A protein surface that combines the edge of a β-sheet with the side of a helix poses two chemical problems. The strand offers backbone groups that need precisely aligned hydrogen-bond partners, while the helix presents oily and charged side chains close together. Such a site, on the ATP-binding region ATPase domain protein from Natranaerobiales, was the target of a 73-residue minibinder. All structures here were computed, and the effects on binding are estimates drawn from them that no experiment has tested.

Target sequence: MTARWKRIKGLMDELITNSFKAGATVLESKIMDEDDKHIVYVKDNGKGMSEEKLEQAKKLLDQPRRDELEEYYGELAGRTAKNSGLSIVGMMVDEFEIKSEKGQGTEIKLIIYKED

Starting binder sequence: DDDDDEVVFVIVLEDDDGEPVVYVVTAKEEEDEDGTRYVYIEFTGGNRKFRFYIEPKLVPKLIDLLLERLKLD

Backbone model:
Amino acid sequence: MTARWKRIKGLMDELITNSFKAGATVLESKIMDEDDKHIVYVKDNGKGMSEEKLEQAKKLLDQPRRDELEEYYGELAGRTAKNSGLSIVGMMVDEFEIKSEKGQGTEIKLIIYKED
Amino acid sequence: DDDDDEVVFVIVLEDDDGEPVVYVVTAKEEEDEDGTRYVYIEFTGGNRKFRFYIEPKLVPKLIDLLLERLKLD
């Protein structure tokens, strides 16, 4: 399934890059295909985010889903997202959860619903 | 299938200095309590560890992605 992998790969590329920039040495991920949804989950042991940075990340992630952008995902991320690759991640998913504390790392869960 | 569906293999990559870095790759098919099947994959090498839970048909693509990333770091 090339289109689905292209989206999941883009999500993983962005999340792994963020974990490495945070200095992570351990990354745990779940990529699950359930009946009604896809789940992409990443947890790292990087430096984490302050509350201010976490709120900024949530604002970037809080985007309406734009399935038509999937084909152009990598190009959009490289051209529009100096510090906003998370906004493009947000456009690829229906729901997100993000938890982060300075010194404790970051945990993010992304959900893409299949139904309609 | 009753004792061990775990697959273990080793890959050798080079870091930026041209020194070999050995990664142990373990892959194992599992099933959660809801009956959902997945593959658990672990890459361990250098000072890094990657743990993935992924549907079986995506495993080859995930391995390709990680091999690209590990060579860059």

In the starting model, the binder's fourth strand lay alongside the target's strand, with binder residues Lys49, Arg51 and Tyr53 making backbone hydrogen bonds to the target between Thr25 and Ile31. The binder's first helix and tail faced the target's helical surface, from Trp5 to Phe20. Each trial made replacements in the running best, initially this starting design, and was compared with it.

## Trial 1: positions 61 and 65

The replacements K61L and L65R together lowered predicted affinity. In the binder's helix, Lys61 had rested against the target's Trp5, and Leu65 against Trp5 and Lys9. The variant could not be placed reliably, so its own contacts were unknown. An arginine at 65 would bring positive charge near the target's Lys9, a plausible penalty, although the two changes were not separated.

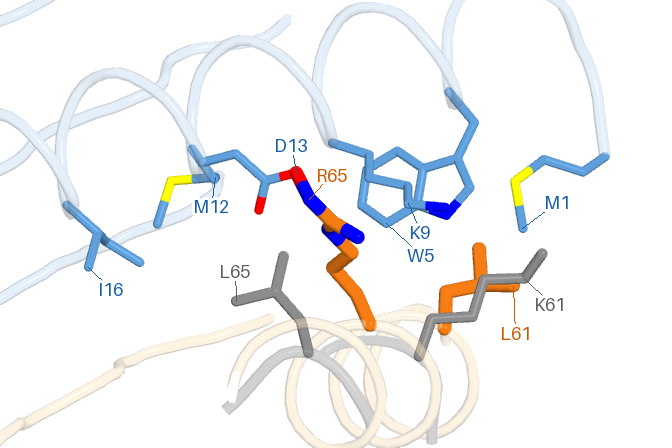
Binder replacements K61L and L65R, with old side chains in gray, new ones in orange, and target residues including Trp5, Lys9 and Met12 in blue. Throughout, dashed lines are the polar contacts of just the one model drawn; the text counts only contacts that most of the models share.

## Trial 2: positions 49 and 65

With K49L and L65Q, the design scored below the running best, and its binding geometry was uncertain. Binder Lys49 had bonded to the target's Thr25 and Leu27 through its backbone, which leucine could in principle also do. Glutamine at 65 would put a polar amide where leucine had met the target's Trp5 ring and Lys9. That may have been costly, but either replacement could have contributed.

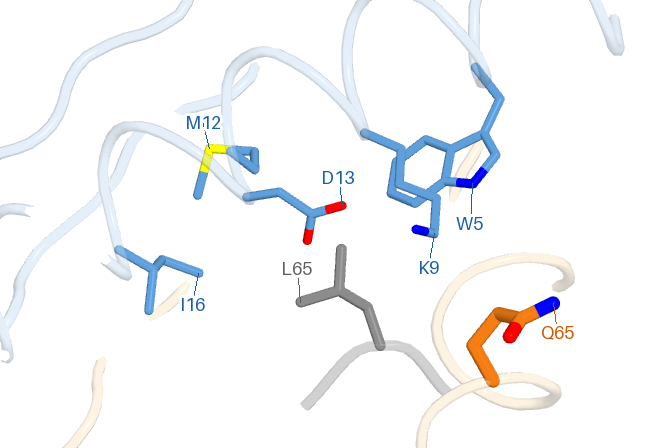
L65Q, laid onto the earlier design's pose, near target Trp5, Lys9 and Met12.

## Trial 3: position 51

R51E alone gave a lower predicted affinity. Binder Arg51 had made backbone hydrogen bonds with the target's Leu27 and Ser29 while its side chain lay against Glu28. No dependable pose emerged for the variant. Glutamate has the same backbone groups but the opposite charge, so repulsion from the target's Glu28 was a reasonable explanation.

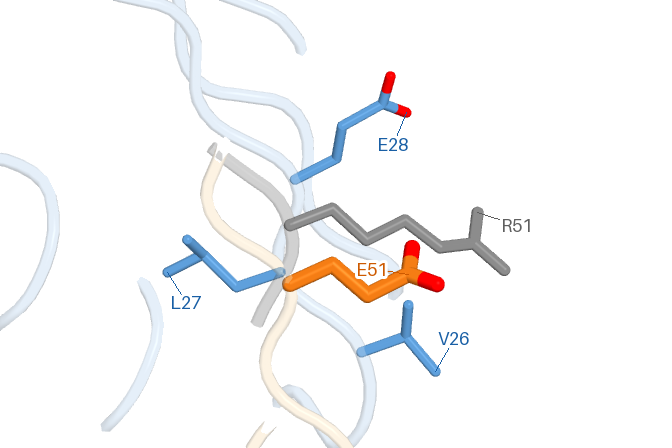
R51E beside target Val26, Leu27 and Glu28.

## Trial 4: positions 58 and 65

The pair L58M and L65M scored below the running best. Both binder leucines had touched the target's Trp5, with Leu65 also reaching Lys9, and the variant's position on the target was unresolved. Methionine is hydrophobic too, but it is unbranched and more flexible. The result suggested that shape mattered at one or both positions.

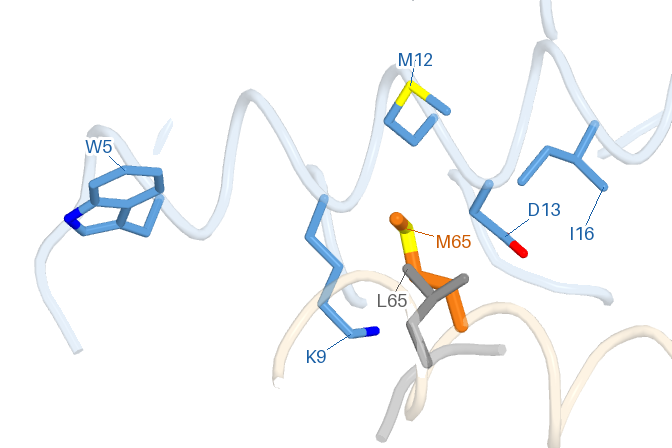
L65M with target Trp5, Lys9, Met12, Asp13 and Ile16.

## Trial 5: positions 52, 54 and 69

Predicted affinity fell when F52Q, I54F and R69Q were combined, and the model gave no trustworthy arrangement of the complex. Binder Phe52 had contacted the target's Met12, Leu27 and Ser29, and Ile54 had met Ile31. Binder Arg69 had formed a salt bridge with the target's Asp13 and a hydrogen bond to Thr17. The variant thus made a nonpolar contact polar, enlarged a neighbor and removed a charge, leaving the cause ambiguous.

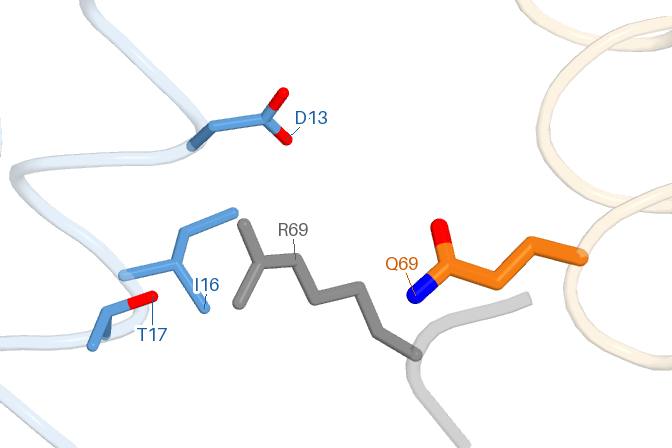
R69Q, laid onto the earlier design's pose, near target Asp13, Ile16 and Thr17.

## Trial 6: positions 58 and 73

A variant carrying L58D and D73M scored below the running best. Binder Leu58 had lain against the target's Trp5, and the terminal Asp73 against Phe20, but the new contacts could not be established. A short, charged aspartate covers a tryptophan ring poorly compared with leucine, which made position 58 a suspect without clearing position 73.

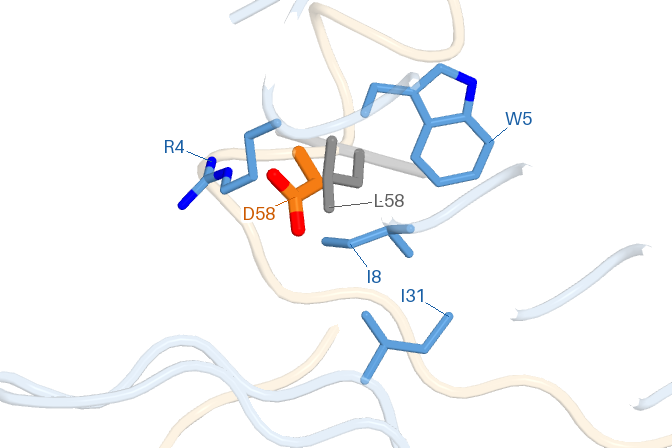
L58D, laid onto the earlier design's pose, among target Arg4, Trp5, Ile8 and Ile31.

## Trial 7: position 49

K49V raised predicted affinity and was carried forward. Binder Val49 made the same backbone hydrogen bonds to the target's Thr25 and Leu27 as lysine had, so the contacts did not explain the gain. Valine branches at its β-carbon and favors an extended backbone, and it may have steadied the strand for pairing. Leucine, tried here earlier, has a weaker preference for strands.

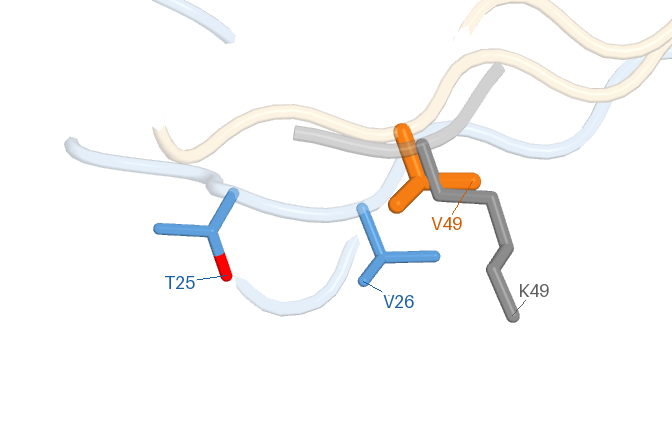
K49V next to target Thr25 and Val26.

## Trial 8: positions 47 and 57

N47G and K57D together scored above the running best, and both were kept. In a binder loop, Gly47 only grazed the target's Thr25, as asparagine had. In the binder's helix, Lys57 had touched the target's Met1, whereas Asp57 had no persistent partner. These contacts offered no reason for the improvement. Glycine can ease a tight turn and aspartate often suits the start of a helix, so the benefit may have arisen within the binder.

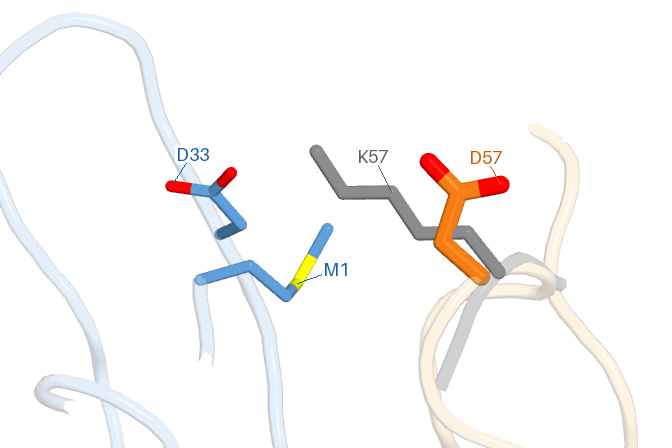
K57D with target Met1 and Asp33.

## Trial 9: position 52

The single replacement F52L gave a far lower predicted affinity. Binder Phe52 had spanned the target's Met12, on the helix, and Leu27 and Ser29, on the strand. With leucine there, no reliable complex was obtained. Leucine remains nonpolar but is smaller and lacks a flat ring, so it probably could not fill the space between helix and strand. The glutamine of trial 5 also lacked that ring.

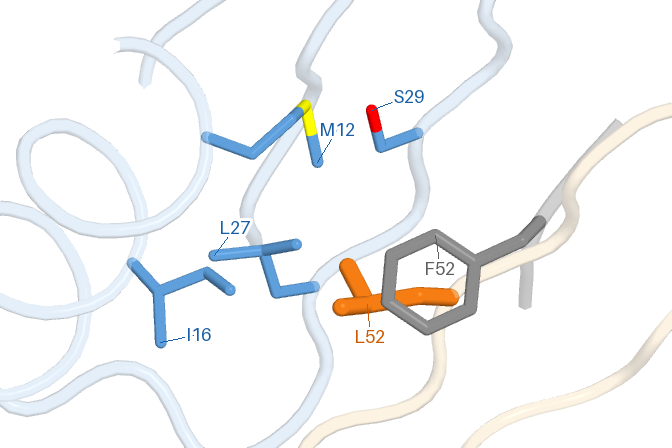
F52L among target Met12, Ile16, Leu27 and Ser29.

## Trial 10: position 66

Predicted affinity was higher with L66V, which joined the running best. Binder Leu66 had only brushed the target's Ile16, and valine made no lasting contact. Other binder residues gained contacts, however: Leu65 with the target's Met12, Arg69 with Ile16, and Asp73 once again with Phe20. The smaller side chain may have let the binder's helix settle more closely against the target.

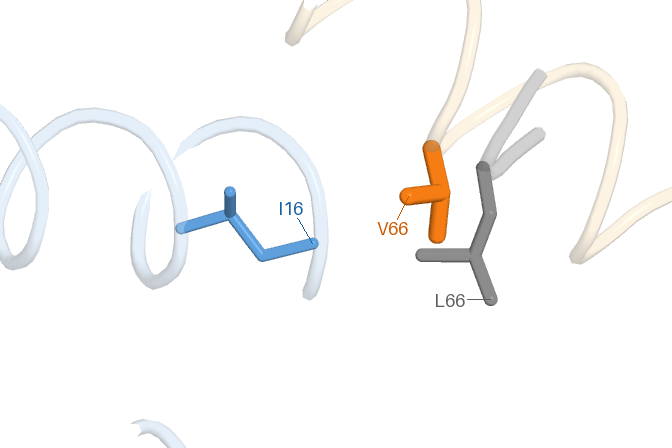
L66V near target Ile16.

## Trial 11: positions 51 and 65

Combining R51E with L65F put the design far below the running best, with no credible placement on the target. Binder Arg51 had lain beside the target's Glu28, and Leu65 now fitted against Trp5, Lys9 and Met12. Phenylalanine might have crowded that patch, but the charge reversal at 51 had already been unfavorable alone, so the loss said little about the ring.

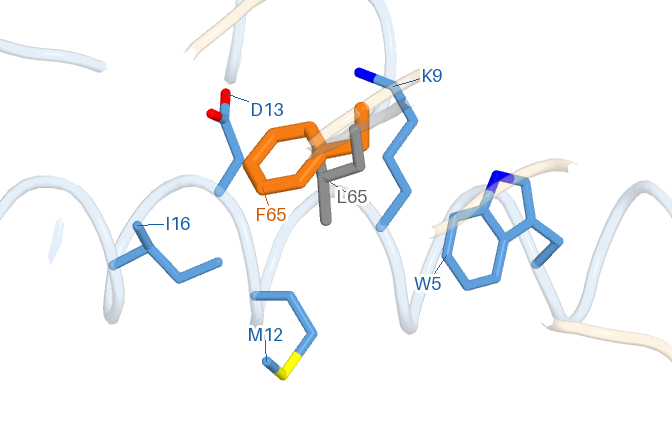
L65F, laid onto the earlier design's pose, near target Trp5, Lys9 and Met12.

## Trial 12: positions 54, 60 and 62

I54V, P60D and L62S left predicted affinity about the same and were not retained. Binder Val54 preserved isoleucine's contact with the target's Ile31, and position 60 had no regular partner as either proline or aspartate. Binder Leu62 had lightly touched the target's Trp5 and Ile31, while serine skimmed only Trp5. Binder Glu55 also came against the target's Asp33. These positions appeared tolerant, although opposing effects could have canceled.

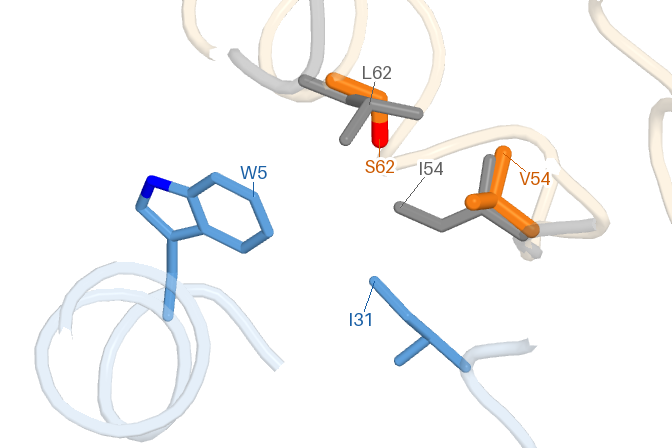
I54V and L62S with target Trp5 and Ile31.

## Trial 13: position 51

R51E, made alone in the current running best, scored far below it. Binder Arg51 had still paired with the target's Leu27 and Ser29 and rested on Glu28, and the glutamate variant again lacked a well-defined pose. The agreement with trial 3 strengthened the inference that arginine suited this acidic neighbor and a negative charge did not.

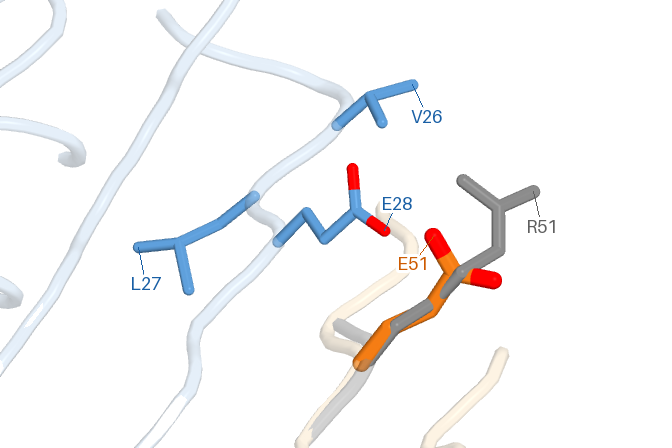
R51E, laid onto the earlier design's pose, beside target Val26, Leu27 and Glu28.

## Trial 14: positions 49, 51 and 53

With V49L, R51S and Y53W, predicted affinity was far lower, and the binding mode could not be determined. All three binder positions had hydrogen-bonded to the target's strand, and Tyr53 had also covered Glu28 and Lys30. Leucine gave up valine's β-branching, serine removed the long positive side chain beside the target's Glu28, and tryptophan added bulk. Any of these might have disturbed the pairing.

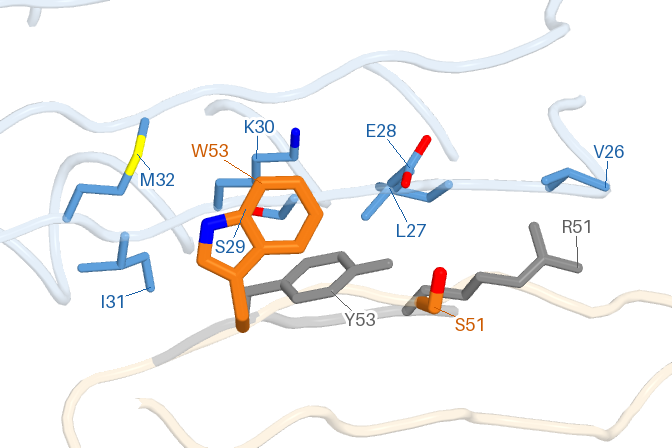
R51S and Y53W, laid onto the earlier design's pose, along the target strand from Val26 to Met32.

## Trial 15: positions 48, 50 and 73

The replacements R48Y, F50L and D73Q scored above the running best and were all carried forward. Binder Arg48 had by then contacted the target's Thr25, and tyrosine reached Phe20 as well. Binder Leu50 kept phenylalanine's contact with the target's Phe20 but lost Leu27, and Gln73 touched Phe20 as aspartate had. Binder Leu70 lost its contact with that ring. Surrounding Phe20 with an aromatic partner and uncharged neighbors may have helped, though no one replacement could be credited.

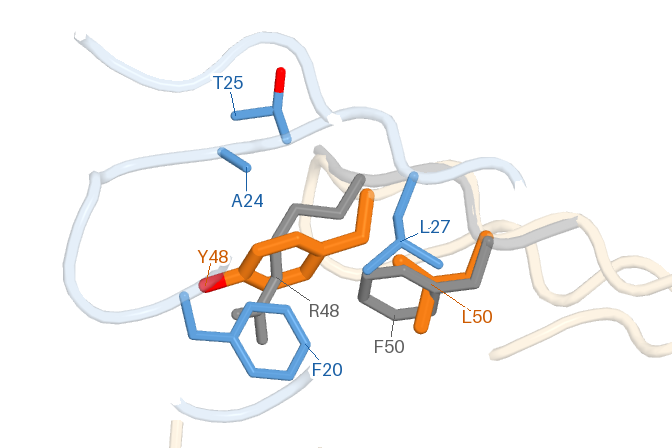
R48Y and F50L with target Phe20, Ala24, Thr25 and Leu27.

## Trial 16: positions 61 and 69

K61D and R69L together raised predicted affinity and were kept. Binder Asp61 remained against the target's Trp5, which Leu62 now also contacted firmly. Leu69 gave up arginine's salt bridge to the target's Asp13 and hydrogen bond to Thr17, and lay against Asp13 and Ile16. Exposed polar bonds compete with water, so nonpolar contact may have been worth more here. Aspartate might also have suited the target's nearby Arg4 and Lys9 better than lysine did, but the two effects were not isolated.

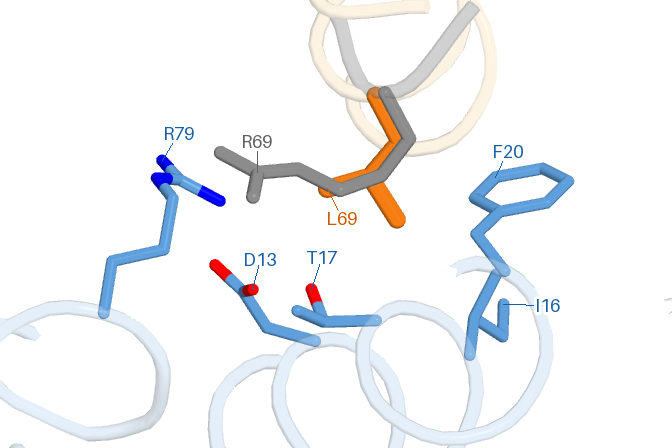
R69L near target Asp13, Ile16, Thr17, Phe20 and Arg79.

## What the target wants from a binder

The best design overall came from trial 16 and carried N47G, R48Y, K49V, F50L, K57D, K61D, L66V, R69L and D73Q. Its predicted affinity was far higher than that of the starting design, and its interface was modeled with confidence.

Final binder sequence: DDDDDEVVFVIVLEDDDGEPVVYVVTAKEEEDEDGTRYVYIEFTGGGYVLRFYIEPDLVPDLIDLVLELLKLQ

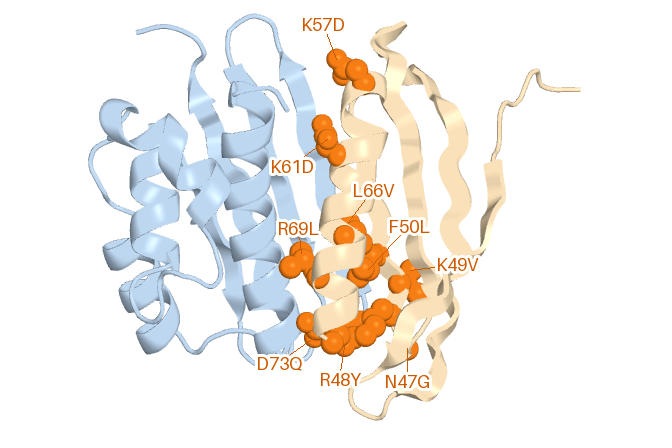
The whole final complex, with the target in pale blue, the binder in pale orange and side chains that differ from the start as orange spheres.

The predictions favored a binder strand paired with the target's strand through positions 49, 51 and 53. Single replacements supported valine at 49, arginine at 51 beside the target's Glu28, and phenylalanine at 52, which finally touched the target's Met12, Ile16, Leu27 and Ser29. Binder Tyr53 covered the target's Glu28 and Lys30, while either isoleucine or valine at 54 could meet Ile31.

Along the binder's helix, the predictions favored leucines at 58 and 65 against the target's Trp5, and the smaller valine at 66. Leu69 against the target's Ile16, and Tyr48, Leu50 and Gln73 around its Phe20, were favored as parts of combinations. The clearest things to avoid were a negative charge at binder position 51 and loss of the aromatic ring at 52. Every variant that replaced Leu58 or Leu65 also had lower predicted affinity, though always with another replacement present.